Researcher: The target is a DinB-like domain-containing protein from Anaerolineae, possibly a single domain of it: MNSFAEQQLPLLDMTLALRHELMPTLTDEDLAFQIAGNPTLGGILKQFAETEQQYADSFVTAKHDWSLTLEPELATSVEALKARYAQTEQAFKDKLSSLSEEDVANRIIDREHMQIPVSTQFHIYREAFLIYSAKIVVYLRAMGKEVPEQLTMWIG

The starting minibinder is: SDYFELFKELVDKSNDDNVRPIVWGMRTAYKEGFLTREEASSLAKRLLDKHRGDNPNLPNIFAIVNFFIELRDPKYYNEFLKVYDEIYP

Backbone model:
Amino acid sequence: MNSFAEQQLPLLDMTLALRHELMPTLTDEDLAFQIAGNPTLGGILKQFAETEQQYADSFVTAKHDWSLTLEPELATSVEALKARYAQTEQAFKDKLSSLSEEDVANRIIDREHMQIPVSTQFHIYREAFLIYSAKIVVYLRAMGKEVPEQLTMWIG
Amino acid sequence: SDYFELFKELVDKSNDDNVRPIVWGMRTAYKEGFLTREEASSLAKRLLDKHRGDNPNLPNIFAIVNFFIELRDPKYYNEFLKVYDEIYP
Repeated sequence: MNSFAEQQLPLLDMTLALRHELMPTLTDEDLAFQIAGNPTLGGILKQFAETEQQYADSFVTAKHDWSLTLEPELATSVEALKARYAQTEQAFKDKLSSLSEEDVANRIIDREHMQIPVSTQFHIYREAFLIYSAKIVVYLRAMGKEVPEQLTMWIG
Repeated sequence: SDYFELFKELVDKSNDDNVRPIVWGMRTAYKEGFLTREEASSLAKRLLDKHRGDNPNLPNIFAIVNFFIELRDPKYYNEFLKVYDEIYP
């Protein structure tokens, strides 16, 4: 495990706890909820998994594949989402941890319109995670559901 | 109200270093009854519009939107999603 992963993965776990607290509160019926002109809640949650996998893969391939999609059943099944999140979380941690110190220091990830170091790619994903969480809070409020305590502490 | 005009001036003069203190002040004034929901929504909208766009300060955007959400004004939910899409499409 490189020193960047050793320092940063414990902090990522605190962020992942937000999604772990959220998922048990949802039902498959909740996933159909839609704010007009936007994806369903299930669609947002599927995009969340796809984004996490895209970032995870990019550490190893040095390329961010914006076209990666996952199985359509994720948009309609809470159990499928939870199972997939376990896989994408582990893939993210394993792939970041697999990098040598030289890779972390020197690898440049091609995002098509910009090229950035591994550390910047990781920090952008931390921000993307919070943006997805923030969108989900909007959906929960629109649905009239309670927002889990951890989400309110980080996002509101 | 006098608080509305005070915060309007603070919003108009705001920068990345003082957005969150302004939001805290507006939240406190709203909870204490010194701002109406409509006034607070107007101020939050004004602050959001000033600070959204390319490469925004994310903690500032989250603070503004979270205050906005606390006002429970459903006509803005689409706008919050658009703001987030501007940042991470």

Modeller: Every structure and every effect on binding here comes from computation, and none has been measured.

Researcher: The first step is Y88→H, in the binder's C-terminal loop. What happens?

Modeller: It is predicted to be neutral, so the starting design remains the running best. The tyrosine lies against the target's I124, E127, A128 and I131, and the smaller histidine keeps only A128 and I131. Elsewhere in the binder, L58 reaches I131 and N78 loses a hydrogen bond to the target's A36 backbone. The full reach of tyrosine seems dispensable here.

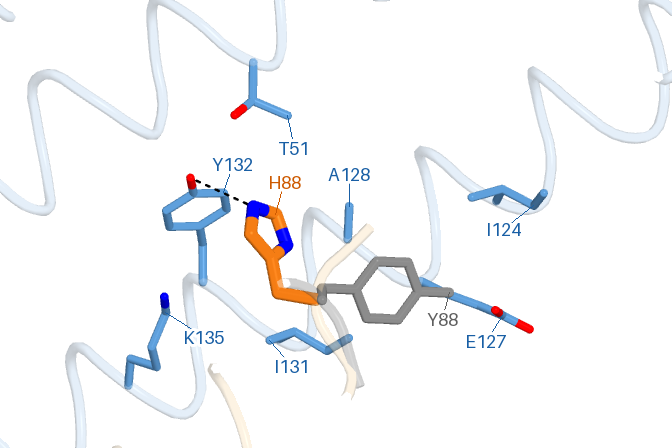
Y88→H near the target's I124, E127, A128 and I131, with the old side chain in gray, the new one in orange and target residues in blue. In every panel, a dashed line is a polar contact in that particular model; the text goes by what most predictions agree on, which may be fewer bonds.

Researcher: What about L81→K, in the binder's helix 5?

Modeller: The predicted effect is strongly negative, and the binder can no longer be placed reliably on the target. L81 nestles among the target's I35, N38, K135, V138 and Y139. Lysine would bring a positive charge into largely nonpolar surroundings, next to the already positive K135, which probably explains the loss. The leucine stays.

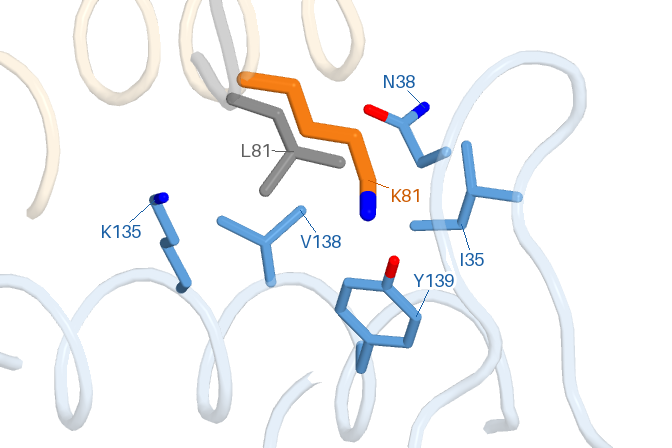
L81→K, laid onto the earlier design's pose, with the target's I35, N38, K135, V138 and Y139.

Researcher: And N78→S, on the same helix?

Modeller: This substitution is predicted to be beneficial, and it gives a new running best. The asparagine hydrogen-bonds to the target's N38 and to the backbone of A36. Serine keeps only the bond to N38, while the binder's L58 gains contact with I131. A short polar side chain may fit more easily against this target loop, though the contacts alone don't account for the gain.

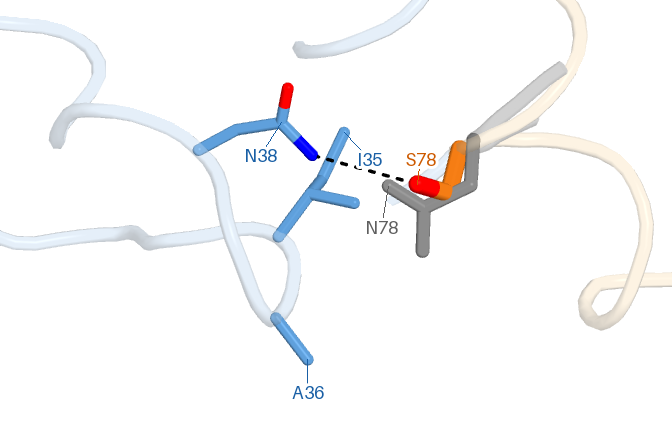
N78→S beside the target's I35, A36 and N38.

Researcher: With S78 in place, how does its neighbour fare as Y77→F?

Modeller: The predicted effect is negative, so the running best keeps its tyrosine. Either ring rests against the target's I35, V138 and A142. Phenylalanine lacks only the hydroxyl, and no hydrogen bond to the target goes with it, so the contacts leave the decline unexplained.

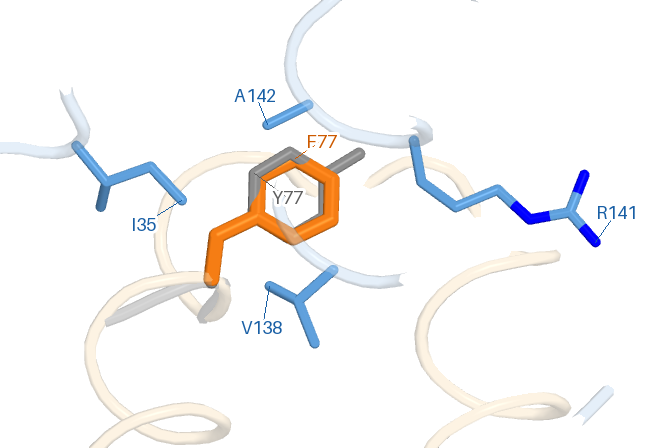
Y77→F with the target's I35, V138, R141 and A142.

Researcher: Over on helix 4, what does F62→L do?

Modeller: It is predicted to be severely deleterious, leaving no dependable bound arrangement, and it is dropped. F62 covers a hydrophobic patch formed by the target's L130, I131, A134 and I155. Leucine is also hydrophobic, but it is smaller and lacks the flat ring. The patch seems to need a side chain broad enough to span it.

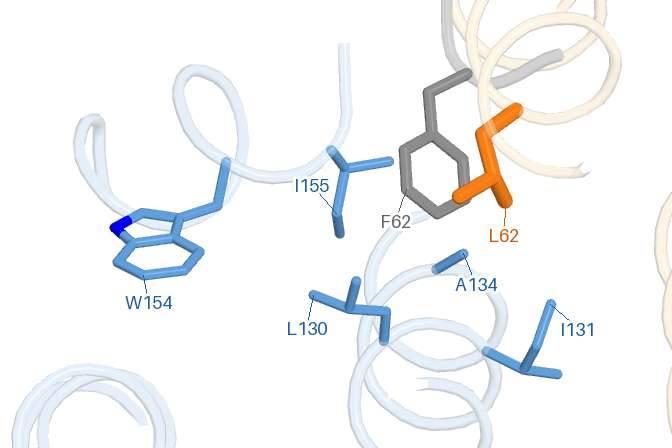
F62→L with the target's L130, I131, A134, W154 and I155.

Researcher: Further along that helix comes I69→A. How does it turn out?

Modeller: Here the predicted effect is positive, and A69 joins S78 in the running best. The isoleucine touches the target's V138 and R141, whereas alanine touches only R141. Meanwhile the binder's N66 gains a hydrogen bond to R141. Removing the branched side chain may give that arginine room to reach a polar partner, and alanine also suits a helix well.

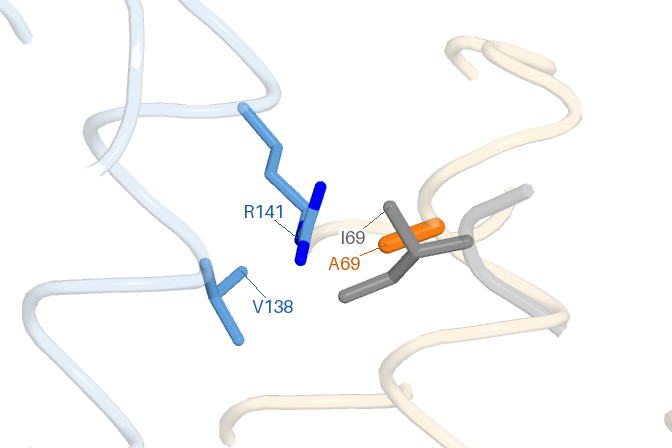
I69→A next to the target's V138 and R141.

Researcher: What is the prediction for Y84→K, back on helix 5?

Modeller: The predicted effect is heavily negative, with no trustworthy placement of the binder, so Y84 stays. Its ring lies along a target helix, over I131, A134, K135 and V138. A thin, flexible lysine is unlikely to cover that surface as well, and its charge would sit near the target's K135. This echoes the result with lysine at the binder's position 81.

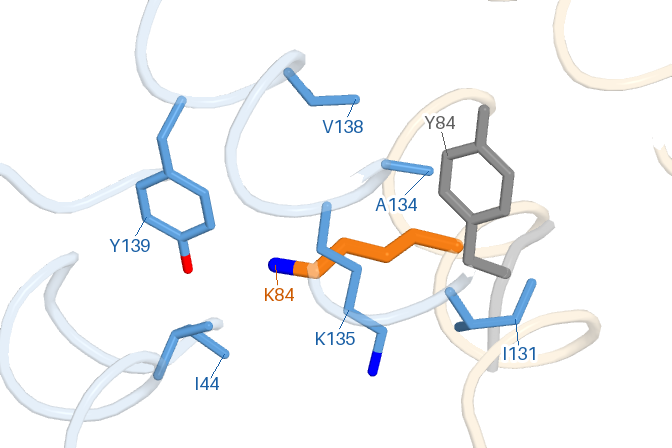
Y84→K, laid onto the earlier design's pose, with the target's I131, A134, K135 and V138.

Researcher: Now Y77→F comes up again, in the design carrying A69 and S78. What happens?

Modeller: This time it is predicted to be beneficial, and F77 enters the running best. Both rings contact the target's I35, V138, R141 and A142, so the contacts again offer no explanation. The only sequence difference from the earlier attempt is I69→A. Since the binder's positions 69 and 77 both border R141, trimming one may change which ring suits the other.

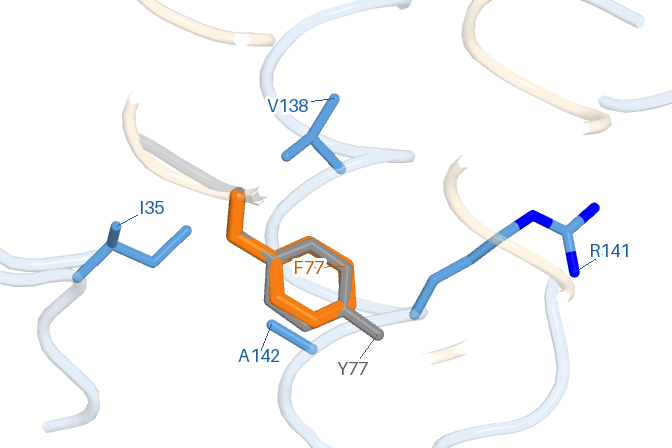
Y77→F in the design carrying A69, with the target's I35, V138, R141 and A142.

Researcher: How about an aromatic residue at position 81, with L81→Y?

Modeller: That is predicted to be highly deleterious and is not carried forward. The tyrosine keeps the target's N38, K135 and Y139, but trades I35 and V138 for P39 and I44. The binder's F77 also loses V138, and its E70 loses R141. New hydrogen bonds from the binder's N66 and R72 to the target backbone fail to compensate. The ring appears too large for the leucine's site and shifts the packing around it.

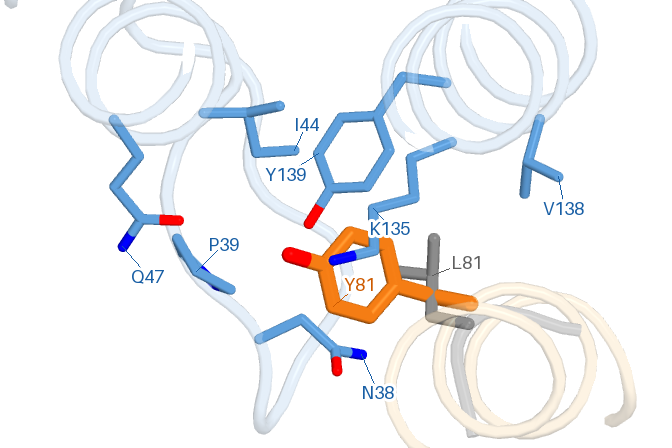
L81→Y among the target's N38, P39, I44, K135, V138 and Y139.

Researcher: What does N66→H do in helix 4?

Modeller: Its predicted effect is strongly negative, so the running best is unchanged. The asparagine hydrogen-bonds to the target's R141 and to the backbone of G156, the last residue of the target chain. Histidine keeps the G156 bond and touches T152, but loses the bond to R141. The compact amide, which can both donate and accept hydrogen bonds, probably bridges these partners in a way the ring cannot.

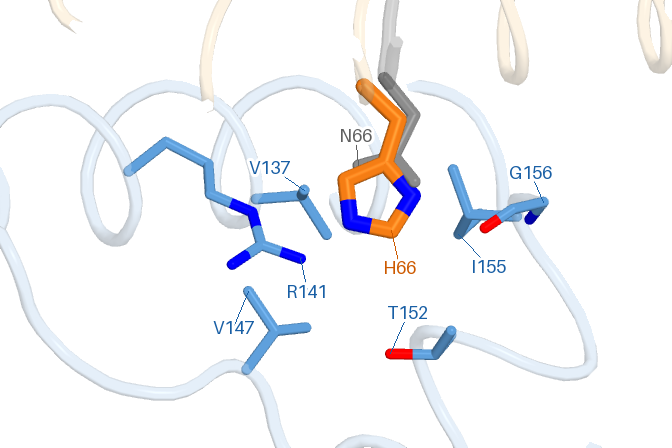
N66→H with the target's R141, T152, I155 and G156.

Researcher: And a nonpolar ring there, N66→F?

Modeller: This too is predicted to be markedly deleterious and is set aside. Phenylalanine leans on the target's V137 and G156, but its side chain cannot hydrogen-bond, so the bonds to R141 and G156 both disappear. The added hydrophobic contact seems a poor exchange for them.

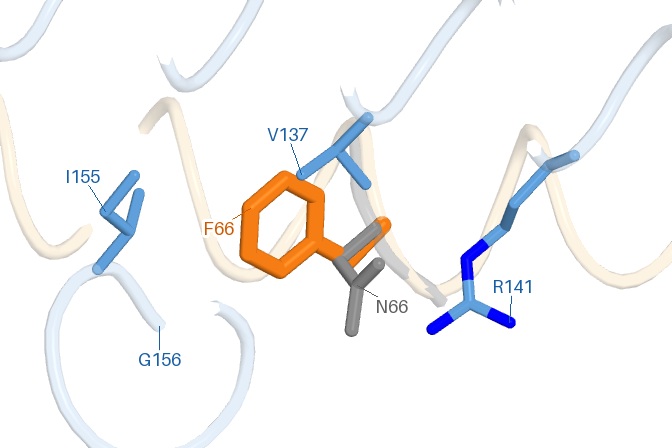
N66→F with the target's V137, R141, I155 and G156.

Researcher: Leucine is closer to asparagine in size. What about N66→L?

Modeller: The predicted effect is again sharply negative, and N66 stays. Leucine meets the target's V137, I155 and G156 without making either hydrogen bond, and the binder's I87 loses touch with I131. Bulk alone is therefore an unlikely explanation. Histidine, phenylalanine and leucine all give up the bond to R141, which suggests that this site needs precisely placed polar groups.

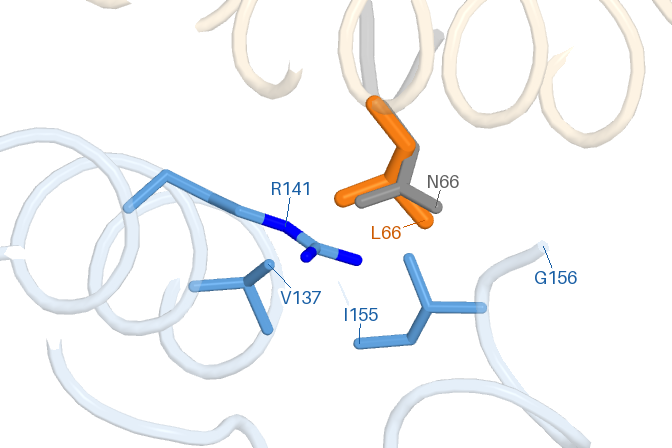
N66→L with the target's V137, R141, I155 and G156.

Researcher: In the C-terminal loop, how does I87→V fare?

Modeller: It is predicted to be neutral, and the running best retains isoleucine. Valine is one carbon shorter but still touches the target's I131. Around it, the binder's Y84 loses I131, L58 picks that residue up, and P89 reaches the target's I124. These small shifts appear to balance out.

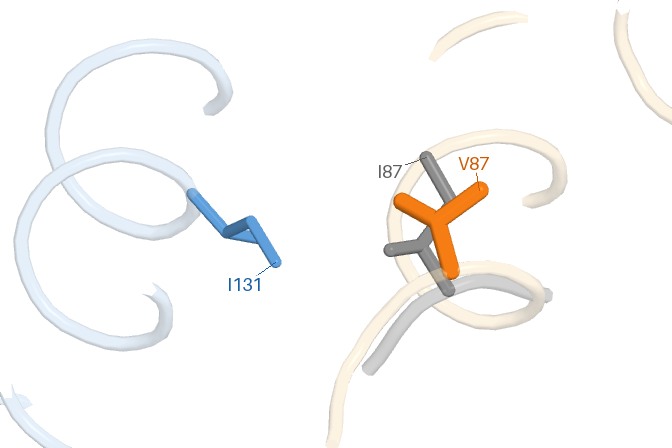
I87→V beside the target's I131.

Researcher: What follows from P59→E, in helix 4?

Modeller: The predicted effect is negligible, so the proline stays. Neither residue makes a lasting contact with the target. That probably explains why exchanging a rigid ring for a flexible, charged side chain matters so little.

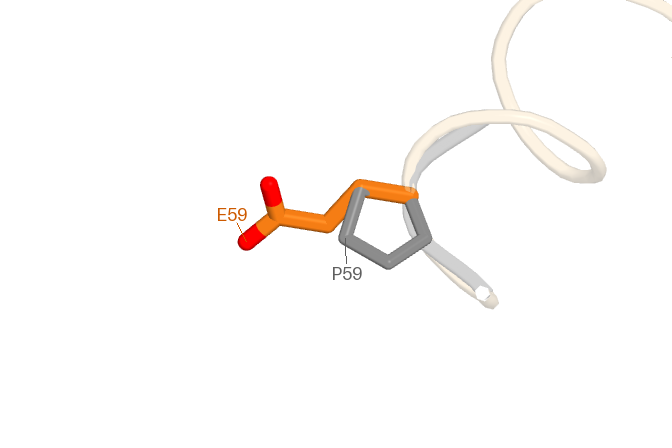
P59→E, with no target residue close enough to be drawn.

Researcher: Returning to position 77, what about F77→L?

Modeller: A large negative effect is predicted, and the binder's position on the target becomes uncertain. F77 spans the target's I35, V138, R141 and A142, and leucine is probably too small to cover them together. Tyrosine and phenylalanine both support a bound arrangement, so the aromatic ring looks like the important feature. The running best keeps F77.

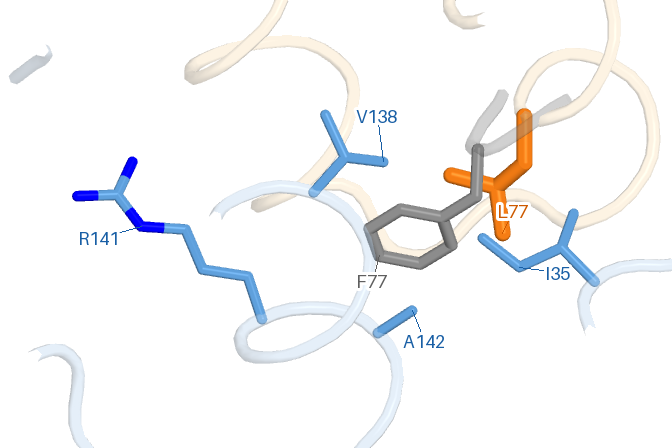
F77→L with the target's I35, V138, R141 and A142.

Researcher: What does P89→V do at the binder's C-terminus?

Modeller: It is predicted to be beneficial, and V89 becomes part of the running best. Proline has no persistent contact with the target. Valine settles against the target's I124, E127, A128 and I131, and its backbone hydrogen-bonds to R111. The binder's Y88 now meets M114, while L58 gains I131 and S78 gains a hydrogen bond to N38.

There are losses too: the binder's A69 and E70 part from the target's R141, which breaks the E70 salt bridge. Anchoring the tail with a small hydrophobic side chain seems to outweigh them.

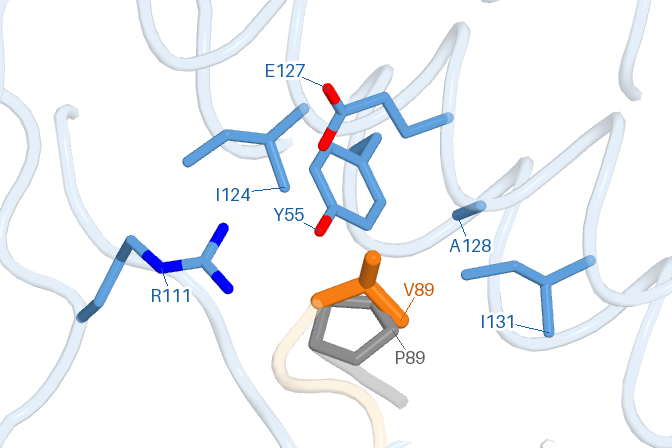
P89→V with the target's R111, I124, E127, A128 and I131.

Researcher: With V89 beside it, how does Y88→L behave?

Modeller: The substitution is predicted to be neutral and is not adopted. In this design the tyrosine hydrogen-bonds to the target's R111 and touches M114. Leucine turns instead to A128 and I131, while the binder's V89 loses both of those and E127, and its Y84 regains I131. Positions 88 and 89 appear able to take turns covering the same patch, with little net change.

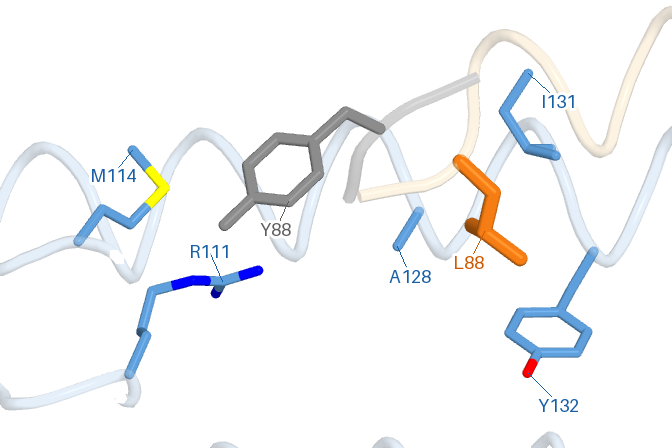
Y88→L with the target's R111, M114, A128 and I131.

Researcher: And I87→V again, now in the design with V89?

Modeller: In this setting the predicted effect is negative, so I87 stays. Valine still touches the target's I131, but the tail rearranges: the binder's Y88 leaves M114 for A128 and I131, and V89 loses E127. The binder's N66 also loses its hydrogen bond to the G156 backbone, although E70 regains the salt bridge with R141. The longer isoleucine may help hold the tail in the arrangement it takes with V89, which would explain why the same substitution is neutral in the design with P89.

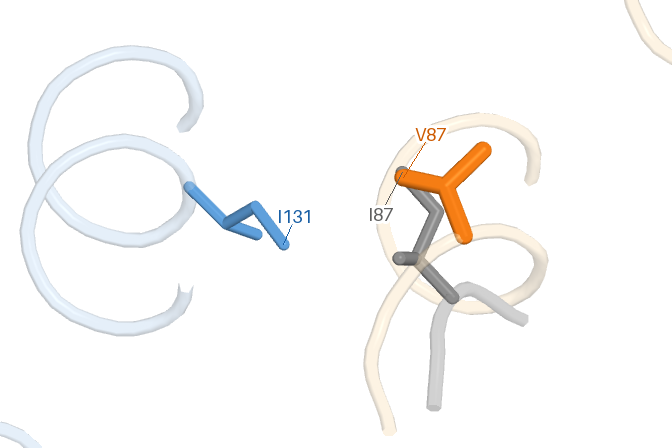
I87→V in the design carrying V89, beside the target's I131.

Researcher: Which design comes out best overall?

Modeller: The one carrying I69→A/Y77→F/N78→S/P89→V. Its predicted binding is far better than that of the starting design, and its interface is modelled with confidence. Its sequence is: SDYFELFKELVDKSNDDNVRPIVWGMRTAYKEGFLTREEASSLAKRLLDKHRGDNPNLPNIFAIVNFFAELRDPKYFSEFLKVYDEIYV

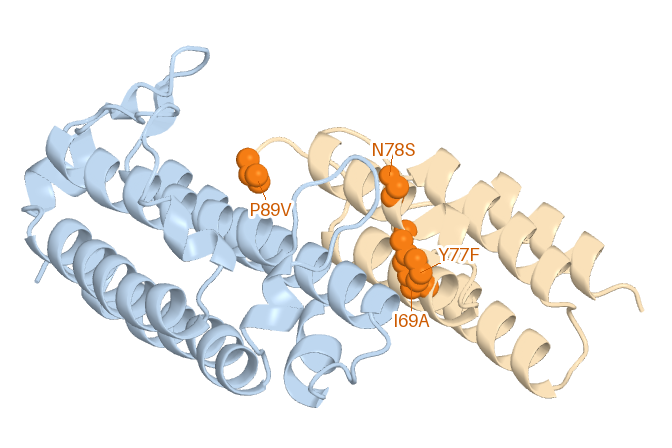
The whole final complex, with the target in pale blue, the binder in pale orange and the side chains that differ from the start as orange spheres.

Researcher: So what does this target want from a binder?

Modeller: The predictions favor a hydrophobic core along the target surface from L130 to A142. That means aromatic rings at the binder's positions 62, 77 and 84, and leucine at 81. The binder's L58 and F80 add contacts, and its D85 forms a salt bridge with the target's K135, though none of these is varied here.

At the edges, the predictions favor compact polar residues. In the final model the binder's N66 hydrogen-bonds to the backbone of the target's I155 and G156, and S78 to N38 and the A36 backbone. Alanine is preferred to isoleucine at 69, and phenylalanine beats tyrosine at 77 only with that alanine present. In the tail, V89 covers the patch around the target's I124 and A128, supported by I87. Positions 59 and 88 look more tolerant.

The substitutions to avoid, as predicted, are leucine in place of the rings at 62 or 77, lysine at 81 or 84, tyrosine at 81, and histidine or hydrophobic residues at 66. Near positions 77 and 87, any change to a neighbour is a reason to reassess which side chain fits.